# Fitting a nanobody to an acid-rimmed hydrophobic patch on TXNDC17

The site on thioredoxin domain-containing protein 17 (TXNDC17) from spider mites (Tetranychidae) posed a mixed chemical problem. Leucines and a methionine lay beside aspartates and a glutamate, so a binder had to cover greasy surface without stranding the neighbouring charges away from water.

Target sequence: MKKTTVSDHEQMLKAIQTASDCEKIWLLFTGKRDASGKSWCPDCDKAEPVISQCIQDYEKSHGGADNVALITIEIPRDEHKNLQNYYRTHKDIQLKCVPTLMLHGQLNMRLAEDNLTDPDLIKELLEQ

Starting nanobody (VHH): QVQLVESGGALVQPGGSLRLSCAASGFTADTYLARWYRQAPGKEREWVAGMIVGVDYTSYEDSVKGRFTISRDDARNTVYLQMNSLKPEDTAVYYCNVKRGEEYWGQGTQVTVSS

This is the structural model for those sequences.
């Protein structure tokens, strides 16, 4: 997979455009990590190792999956608490919580929160 | 305790239609894998169709694409397999499978497609 981590929506839009030749673009919305490597979002910390392992398993079974992109968007806590933020108000994202893993361009193709601690759900979603 | 009960299996003529049901009880997850499998006599059990309940995701084995549809009724906690344009090679015992951490199977329902 082509992997990018971004910290605001302008960077996200540029990363999406850069990945436009990919067959699939996954967006992972997650709580920003501090200097110690911890997220302000405990659910994001729980999900991270499960998501990471599922991505590695997908890459192994798909020859590295270079036709697929993963864009990780780190959201500061104060931005996430703002109910008028870009991600919450964008009609094609409609972010409700973090962590959220979604397929770019398909609003309802997503898993969020505790669902991202179930590797079977993530693996099935990724085969879309 | 989780129980899955399939129903709707029958004898039908080629070209006919059936709807299989999988009623779940004791299962309370709002997001989970739901799948249909089938096993023909003398063959291994094969995957037919799947969905992630709670997500707009469905998938199908190539030989049933366009003929079979997996769906769910949230109010009845029931997963369906609508089978159209049935062929003799669709003859099998059909099994419902759900997974969220633990995996559960129904008892199966017999579908026979014969003239």
């Amino acid at each position: 997979m082509k992997k990018t981590t971004v910290s605001d929506h302008e960077q996200m839009l540029k990363a999406i455009q850069t990945a436009s030749d990919c067959e699939k673009i996954w967006l992972l919305f997650t709580g920003k990590r501090d200097a110690s490597g911890k997220s302000w979002c405990p659910d994001c910390d729980k999900a991270e190792p499960v998501i990471s392992q599922c991505i590695q398993d997908y890459e192994k079974s798909h020859g590295g999956a270079d036709n697929v992109a993963l864009i990780t968007i780190e959201i500061p806590r104060d931005e996430h608490k703002n109910l008028q933020n870009y991600y919450r108000t964008h009609k094609d994202i409609q972010l409700k919580c973090v962590p959220t893993l979604m397929l770019h361009g398909q609003l309802n193709m997503r898993l969020a929160e505790d669902n991202l601690t179930d590797p079977d759900l993530i693996k099935e979603l990724l085969e879309q | 305790q989780v129980q899955l009960v399939e129903s709707g299996g029958a004898l039908v003529q080629p070209g006919g239609s059936l709807r299989l049901s999988c009623a779940a009880s004791g299962f309370t997850a709002d997001t989970y894998l739901a799948r249909w499998y089938r096993q023909a006599p003398g063959k291994e059990r094969e995957w037919v169709a799947g969905m992630i309940v709670g997500v707009d995701y469905t998938s199908y084995e190539d030989s049933v694409k366009g003929r079979f549809t997996i769906s769910r009724d949230d109010a009845r906690n029931t997963v369906y397999l609508q089978m159209n344009s049935l062929k003799p090679e669709d003859t099998a015992v059909y099994y419902c499978n759900v997974k969220r951490g633990e995996e559960y199977w129904g008892q199966g329902t017999q579908v026979t497609v014969s003239s």

All structures and binding outcomes here came from computation, not measurement. Residues are numbered sequentially along each chain, not by an antibody scheme. Each round mutated the parent sequence, meaning the best design up to that point, and was compared with it.

## Round 1: D56Y

The nanobody's D56, in CDR2, rested against target loop residue N108, and their backbones shared a hydrogen bond. Replacing it with tyrosine tended to worsen predicted binding, so the parent sequence was kept. Y56 still touched N108, but the hydrogen bond was gone, suggesting that the bulkier residue had shifted the loop.

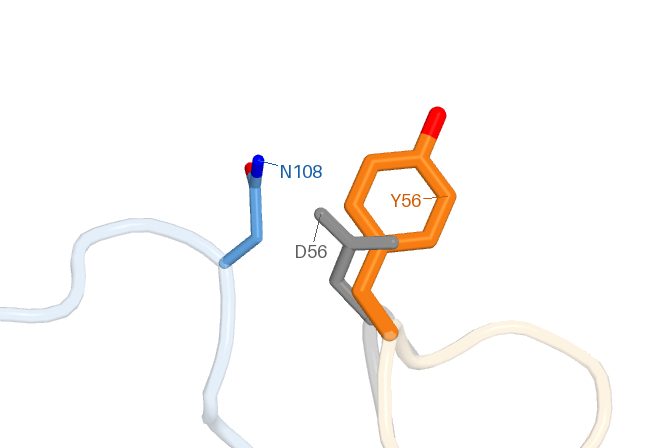
D56Y beside target N108, with the old side chain in gray, the new one in orange and the target in blue. Here and below, any dashes link polar atoms that lie close in one sampled model; the text goes by what most predictions agree on, which may be fewer bonds.

## Round 2: T31A

In CDR1, T31 hydrogen-bonded to the target's N115 and lay against L121. With alanine there, the modelled interaction was essentially undisturbed, and the mutation was not adopted. A31 only grazed target L111, N115 and L121, but the nanobody's V55 reached L111 and its R100 settled against N115, perhaps making up the loss.

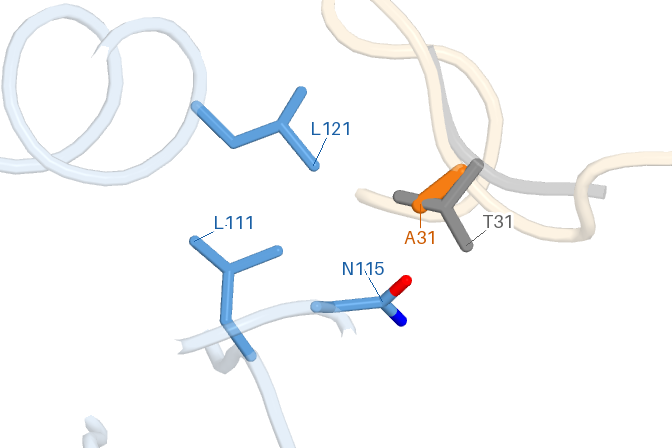
T31A with target L111, N115 and L121.

## Round 3: Y32H/I52T/Y57F

Y32 in CDR1 just brushed target L121. In CDR2, I52 sat on target E124 and L125, while Y57 touched M109 and Q128 and hydrogen-bonded to E124. The variant's predicted binding fell far below that of the parent sequence, and it was dropped. No reliable complex emerged, and the blame could not be assigned to any one mutation.

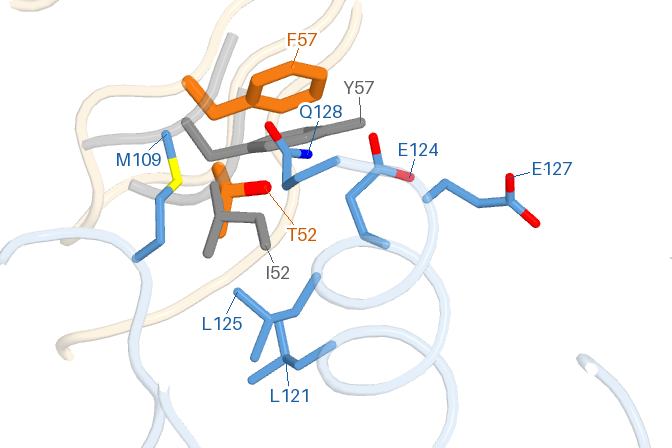
Y57F and I52T with target M109, L121, E124, L125, E127 and Q128.

## Round 4: G101A

G101, in CDR3, made a backbone hydrogen bond to target D118. Alanine was expected to weaken binding and was not kept. A101 hardly met D118 and lacked the hydrogen bond, which was the likely cost.

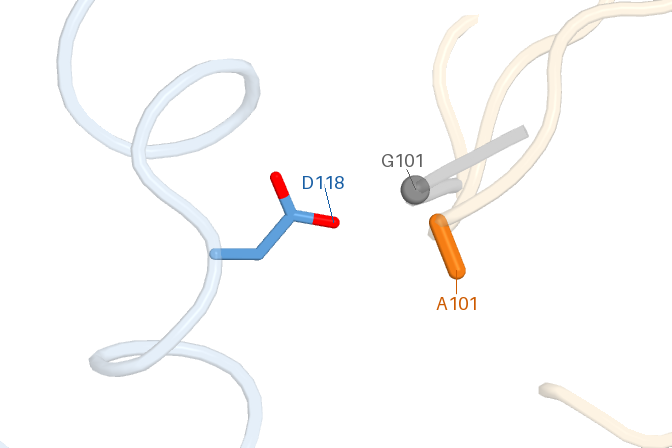
G101A beside target D118.

## Round 5: G101F

The same glycine, bonded through its backbone to target D118, next became phenylalanine. The prediction was better binding, and G101F entered the parent sequence. F101 preserved the hydrogen bond and laid its side chain against target T117 and D118, apparently outweighing lost packing of the nanobody's T31 on L121 and R100 on D118. Alanine's trouble had therefore probably not been a lack of room.

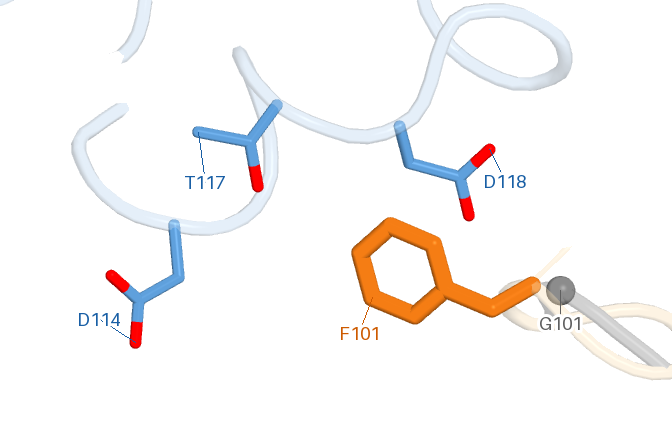
G101F with target D114, T117 and D118.

## Round 6: Y57F

Y57F, now made alone, removed the hydroxyl from a residue that hydrogen-bonded to target E124 and touched M109 and Q128. It tended to worsen computed binding, so tyrosine stayed. The ring kept its packing, but the hydrogen bond vanished, as did a salt bridge from the nanobody's R35 to E124. The glutamate had probably lost polar partners with nothing gained in return.

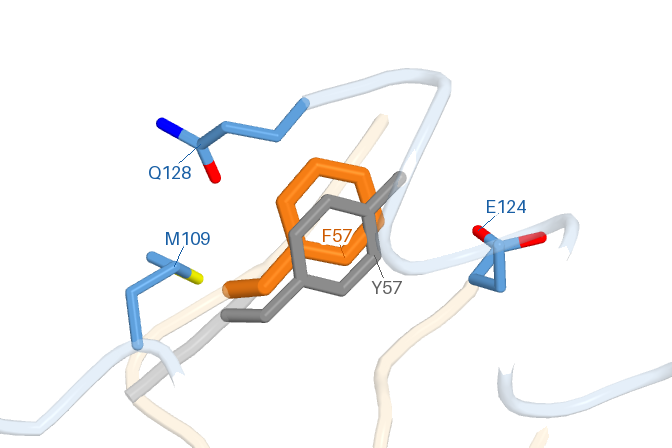
Y57F with target M109, E124 and Q128.

## Round 7: I52F/Y57K/F101R

Beforehand, I52 lay on target E124 and L125, Y57 spanned M109, E124 and Q128, and F101 met T117 and D118. With all three changed, the modelled interaction was reinforced, and this variant became the parent sequence.

F52 extended across target L111 and L121 as well as E124 and L125, and the nanobody's T31 regained L121. R101 kept the backbone bond to D118, hydrogen-bonded to T117, and engaged D114 through both its backbone and a salt bridge. K57 retained M109 and Q128, but neither it nor R35 held E124. Wider leucine coverage and better charge pairing plausibly paid for that loss, although the mutations' separate shares were unresolved.

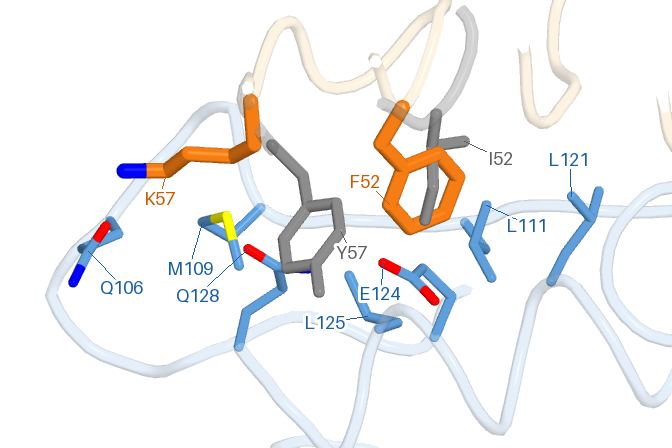
I52F and Y57K with target Q106, M109, L111, L121, E124, L125 and Q128.

## Round 8: K57I

The nanobody's K57 leaned on target M109 and Q128. The isoleucine variant's predicted binding paralleled that of the parent sequence, which kept its lysine. I57 touched the same residues, and the nanobody's R100 regained packing against D118. In this background, position 57 seemed to supply aliphatic contact, with the charge mattering little.

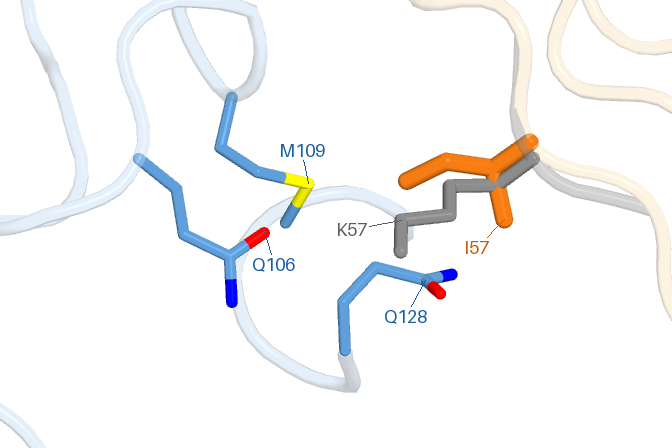
K57I with target Q106, M109 and Q128.

## Round 9: F52Y

The nanobody's F52 covered target L111, L121, E124 and L125. Adding a hydroxyl was expected to weaken binding severely, and phenylalanine was retained. The variant could not be placed on the target with confidence. Possibly the hydroxyl had neither room nor a hydrogen-bonding partner among the leucines.

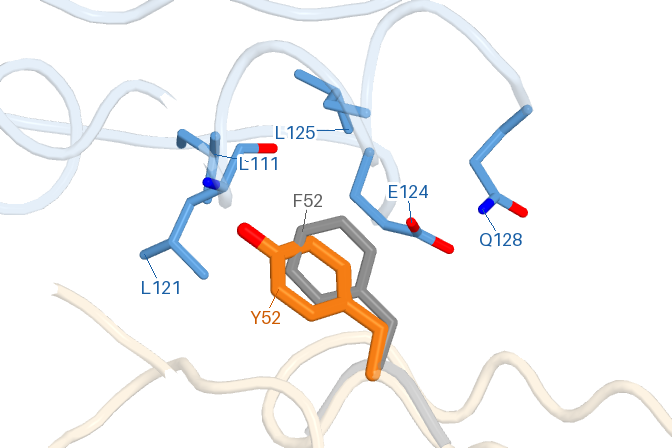
F52Y, laid onto the earlier design's pose, with target L111, L121, E124, L125 and Q128.

## Round 10: F52P

Proline next replaced the same ring over the target's leucines and E124. The prediction was far worse binding, and the parent sequence stood. Again there was no trustworthy complex to inspect. Proline would offer much less hydrophobic reach and might also have distorted the CDR2 backbone.

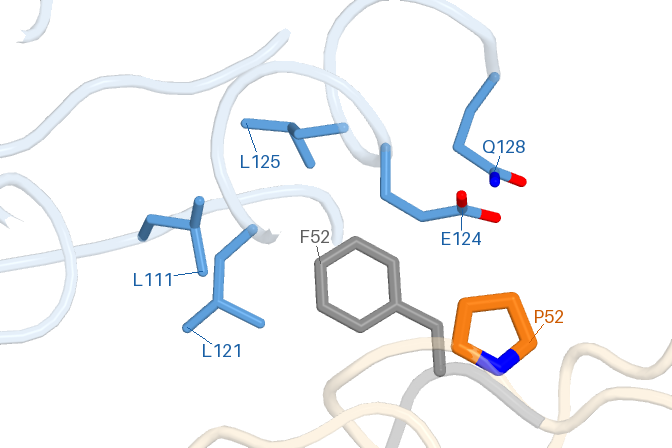
F52P, laid onto the earlier design's pose, with target L111, L121, E124, L125 and Q128.

## Round 11: F52T

F52T put a small, polar side chain in place of the ring contacting target L111, L121, E124 and L125. It tended to worsen predicted binding and was discarded. T52 only skimmed L121 and E124. The nanobody's K57 gained a salt bridge to E124, while R101 lost its bond to the D114 backbone. The new ion pair apparently could not make up for uncovering the leucines.

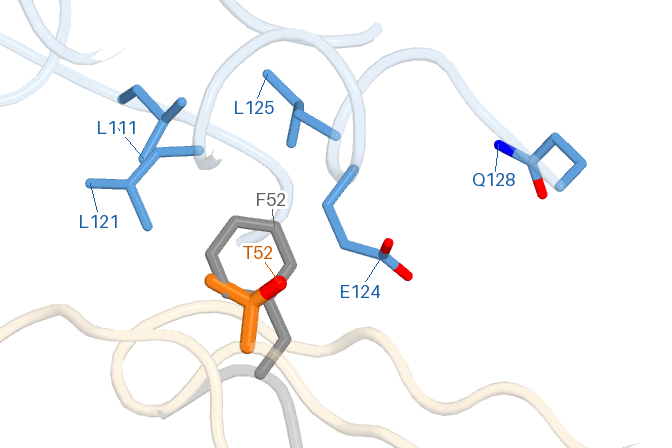
F52T with target L111, L121, E124, L125 and Q128.

## Round 12: Y32W

The nanobody's Y32 had only a glancing contact with target L121. Enlarging it to tryptophan badly undermined the modelled interaction, and tyrosine stayed. No dependable binding arrangement was found. So marginal a contact did not explain the result, though Y32 may have helped to shape CDR1.

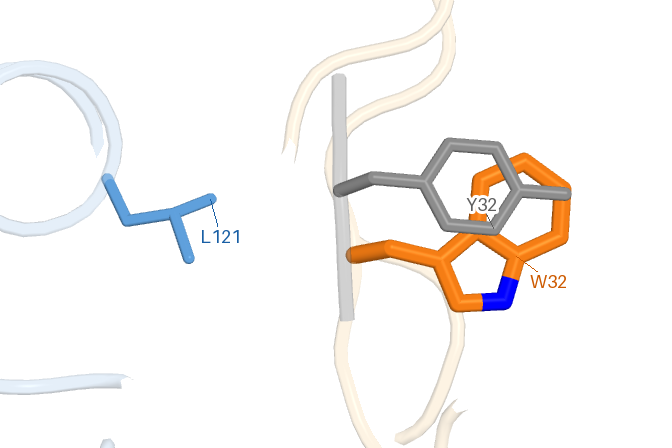
Y32W beside target L121.

## Round 13: T31H

T31 was hydrogen-bonded to target N115 and in contact with L121. The histidine variant outperformed the parent sequence in predicted binding and replaced it. H31 still bonded to N115 but now lay against L111 instead of L121. The nanobody's D30 also gained a hydrogen bond to N115, and R100 closed against D118. Imidazole probably suited this boundary by offering both a flat face for the leucine and a polar edge for the amide.

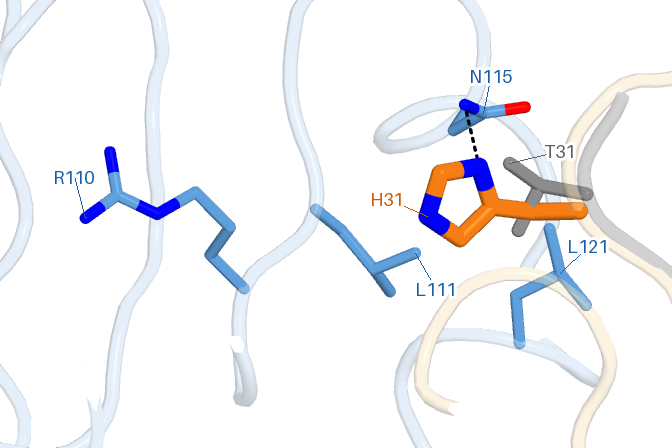
T31H with target R110, L111, N115 and L121.

## Round 14: Y32A/L33M/V55E

In CDR1, Y32 brushed target L121 and L33 sat against D120, L121 and E124, while V55 in CDR2 touched M109. Together, these mutations were expected to weaken binding greatly, and none was carried forward. The complex could not be modelled convincingly. Removing the tyrosine ring, altering the leucine's fit or putting a carboxylate beside methionine could each have contributed.

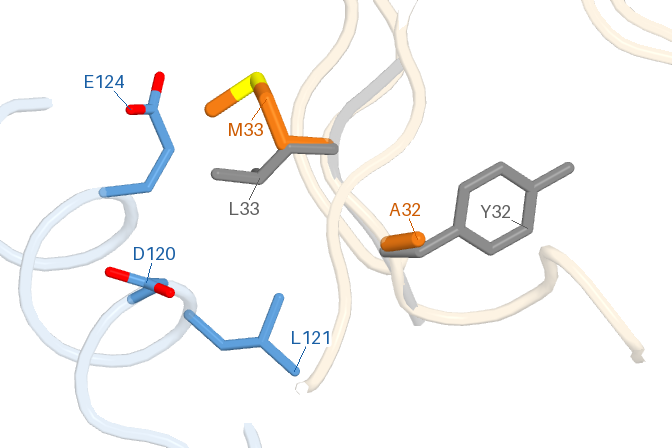
L33M and Y32A, laid onto the earlier design's pose, with target D120, L121 and E124.

## Round 15: R100Y

R100, in CDR3, formed salt bridges with target D114 and D118, hydrogen-bonded to N115 and touched L121. For tyrosine, the prediction was worse binding, so arginine remained. Y100 made only faint contact with D118, the nanobody's R101 lost its D114 salt bridge and D118 packing, and H31 traded packing on N115 for a bond to the target's R110 backbone. A neutral ring seemed a poor substitute for a cation among these aspartates.

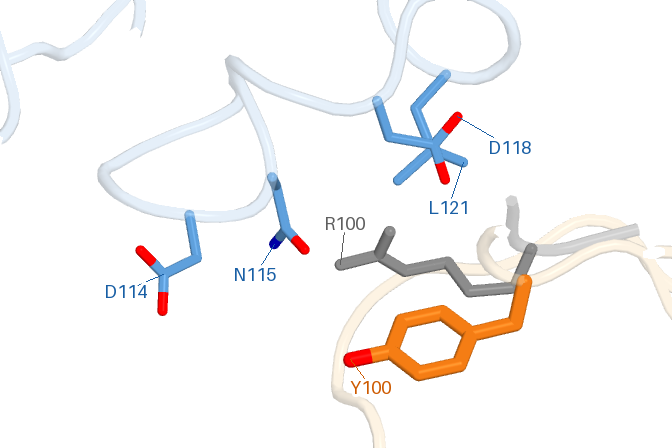
R100Y with target D114, N115, D118 and L121.

## The final design

The best design, from round 13, carried T31H/I52F/Y57K/G101R. Its interface was modelled confidently, and its predicted binding was far better than that of the starting nanobody.

Final sequence: QVQLVESGGALVQPGGSLRLSCAASGFTADHYLARWYRQAPGKEREWVAGMFVGVDKTSYEDSVKGRFTISRDDARNTVYLQMNSLKPEDTAVYYCNVKRREEYWGQGTQVTVSS

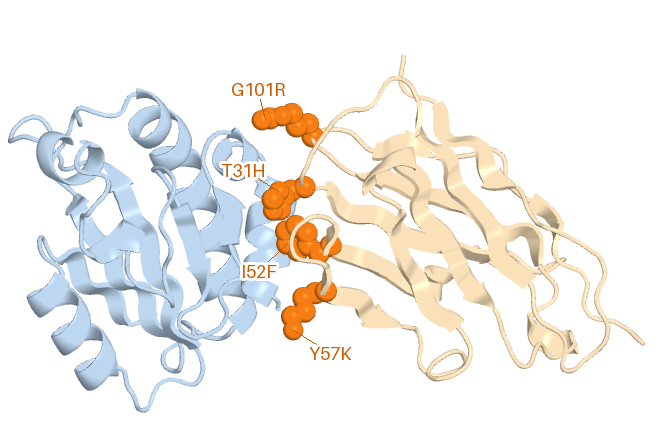
The final complex, with the target in pale blue, the nanobody in pale orange and side chains that differ from the start as orange spheres.

## What this target wants from a binder

The predictions favored a hydrophobic centre with cations along its acidic edge. At nanobody position 52, phenylalanine covered target L111, L121 and L125, with L33 and V55 packing nearby. In CDR3, K99 paired with target D120 and R100 with D114 and D118. Position 101 did best with a large side chain that preserved the backbone bond to D118, and arginine there also reached D114. Histidine at 31 suited the junction of target L111 and N115, while lysine and isoleucine served about equally at 57.

The predictions disfavored tyrosine, proline or threonine at 52, and tyrosine in place of D56 or R100. They also argued against alanine at 101, and against removing the Y57 hydroxyl without compensation. Y32 looked best left alone, since every variant that changed it fared far worse, although only tryptophan was tested by itself.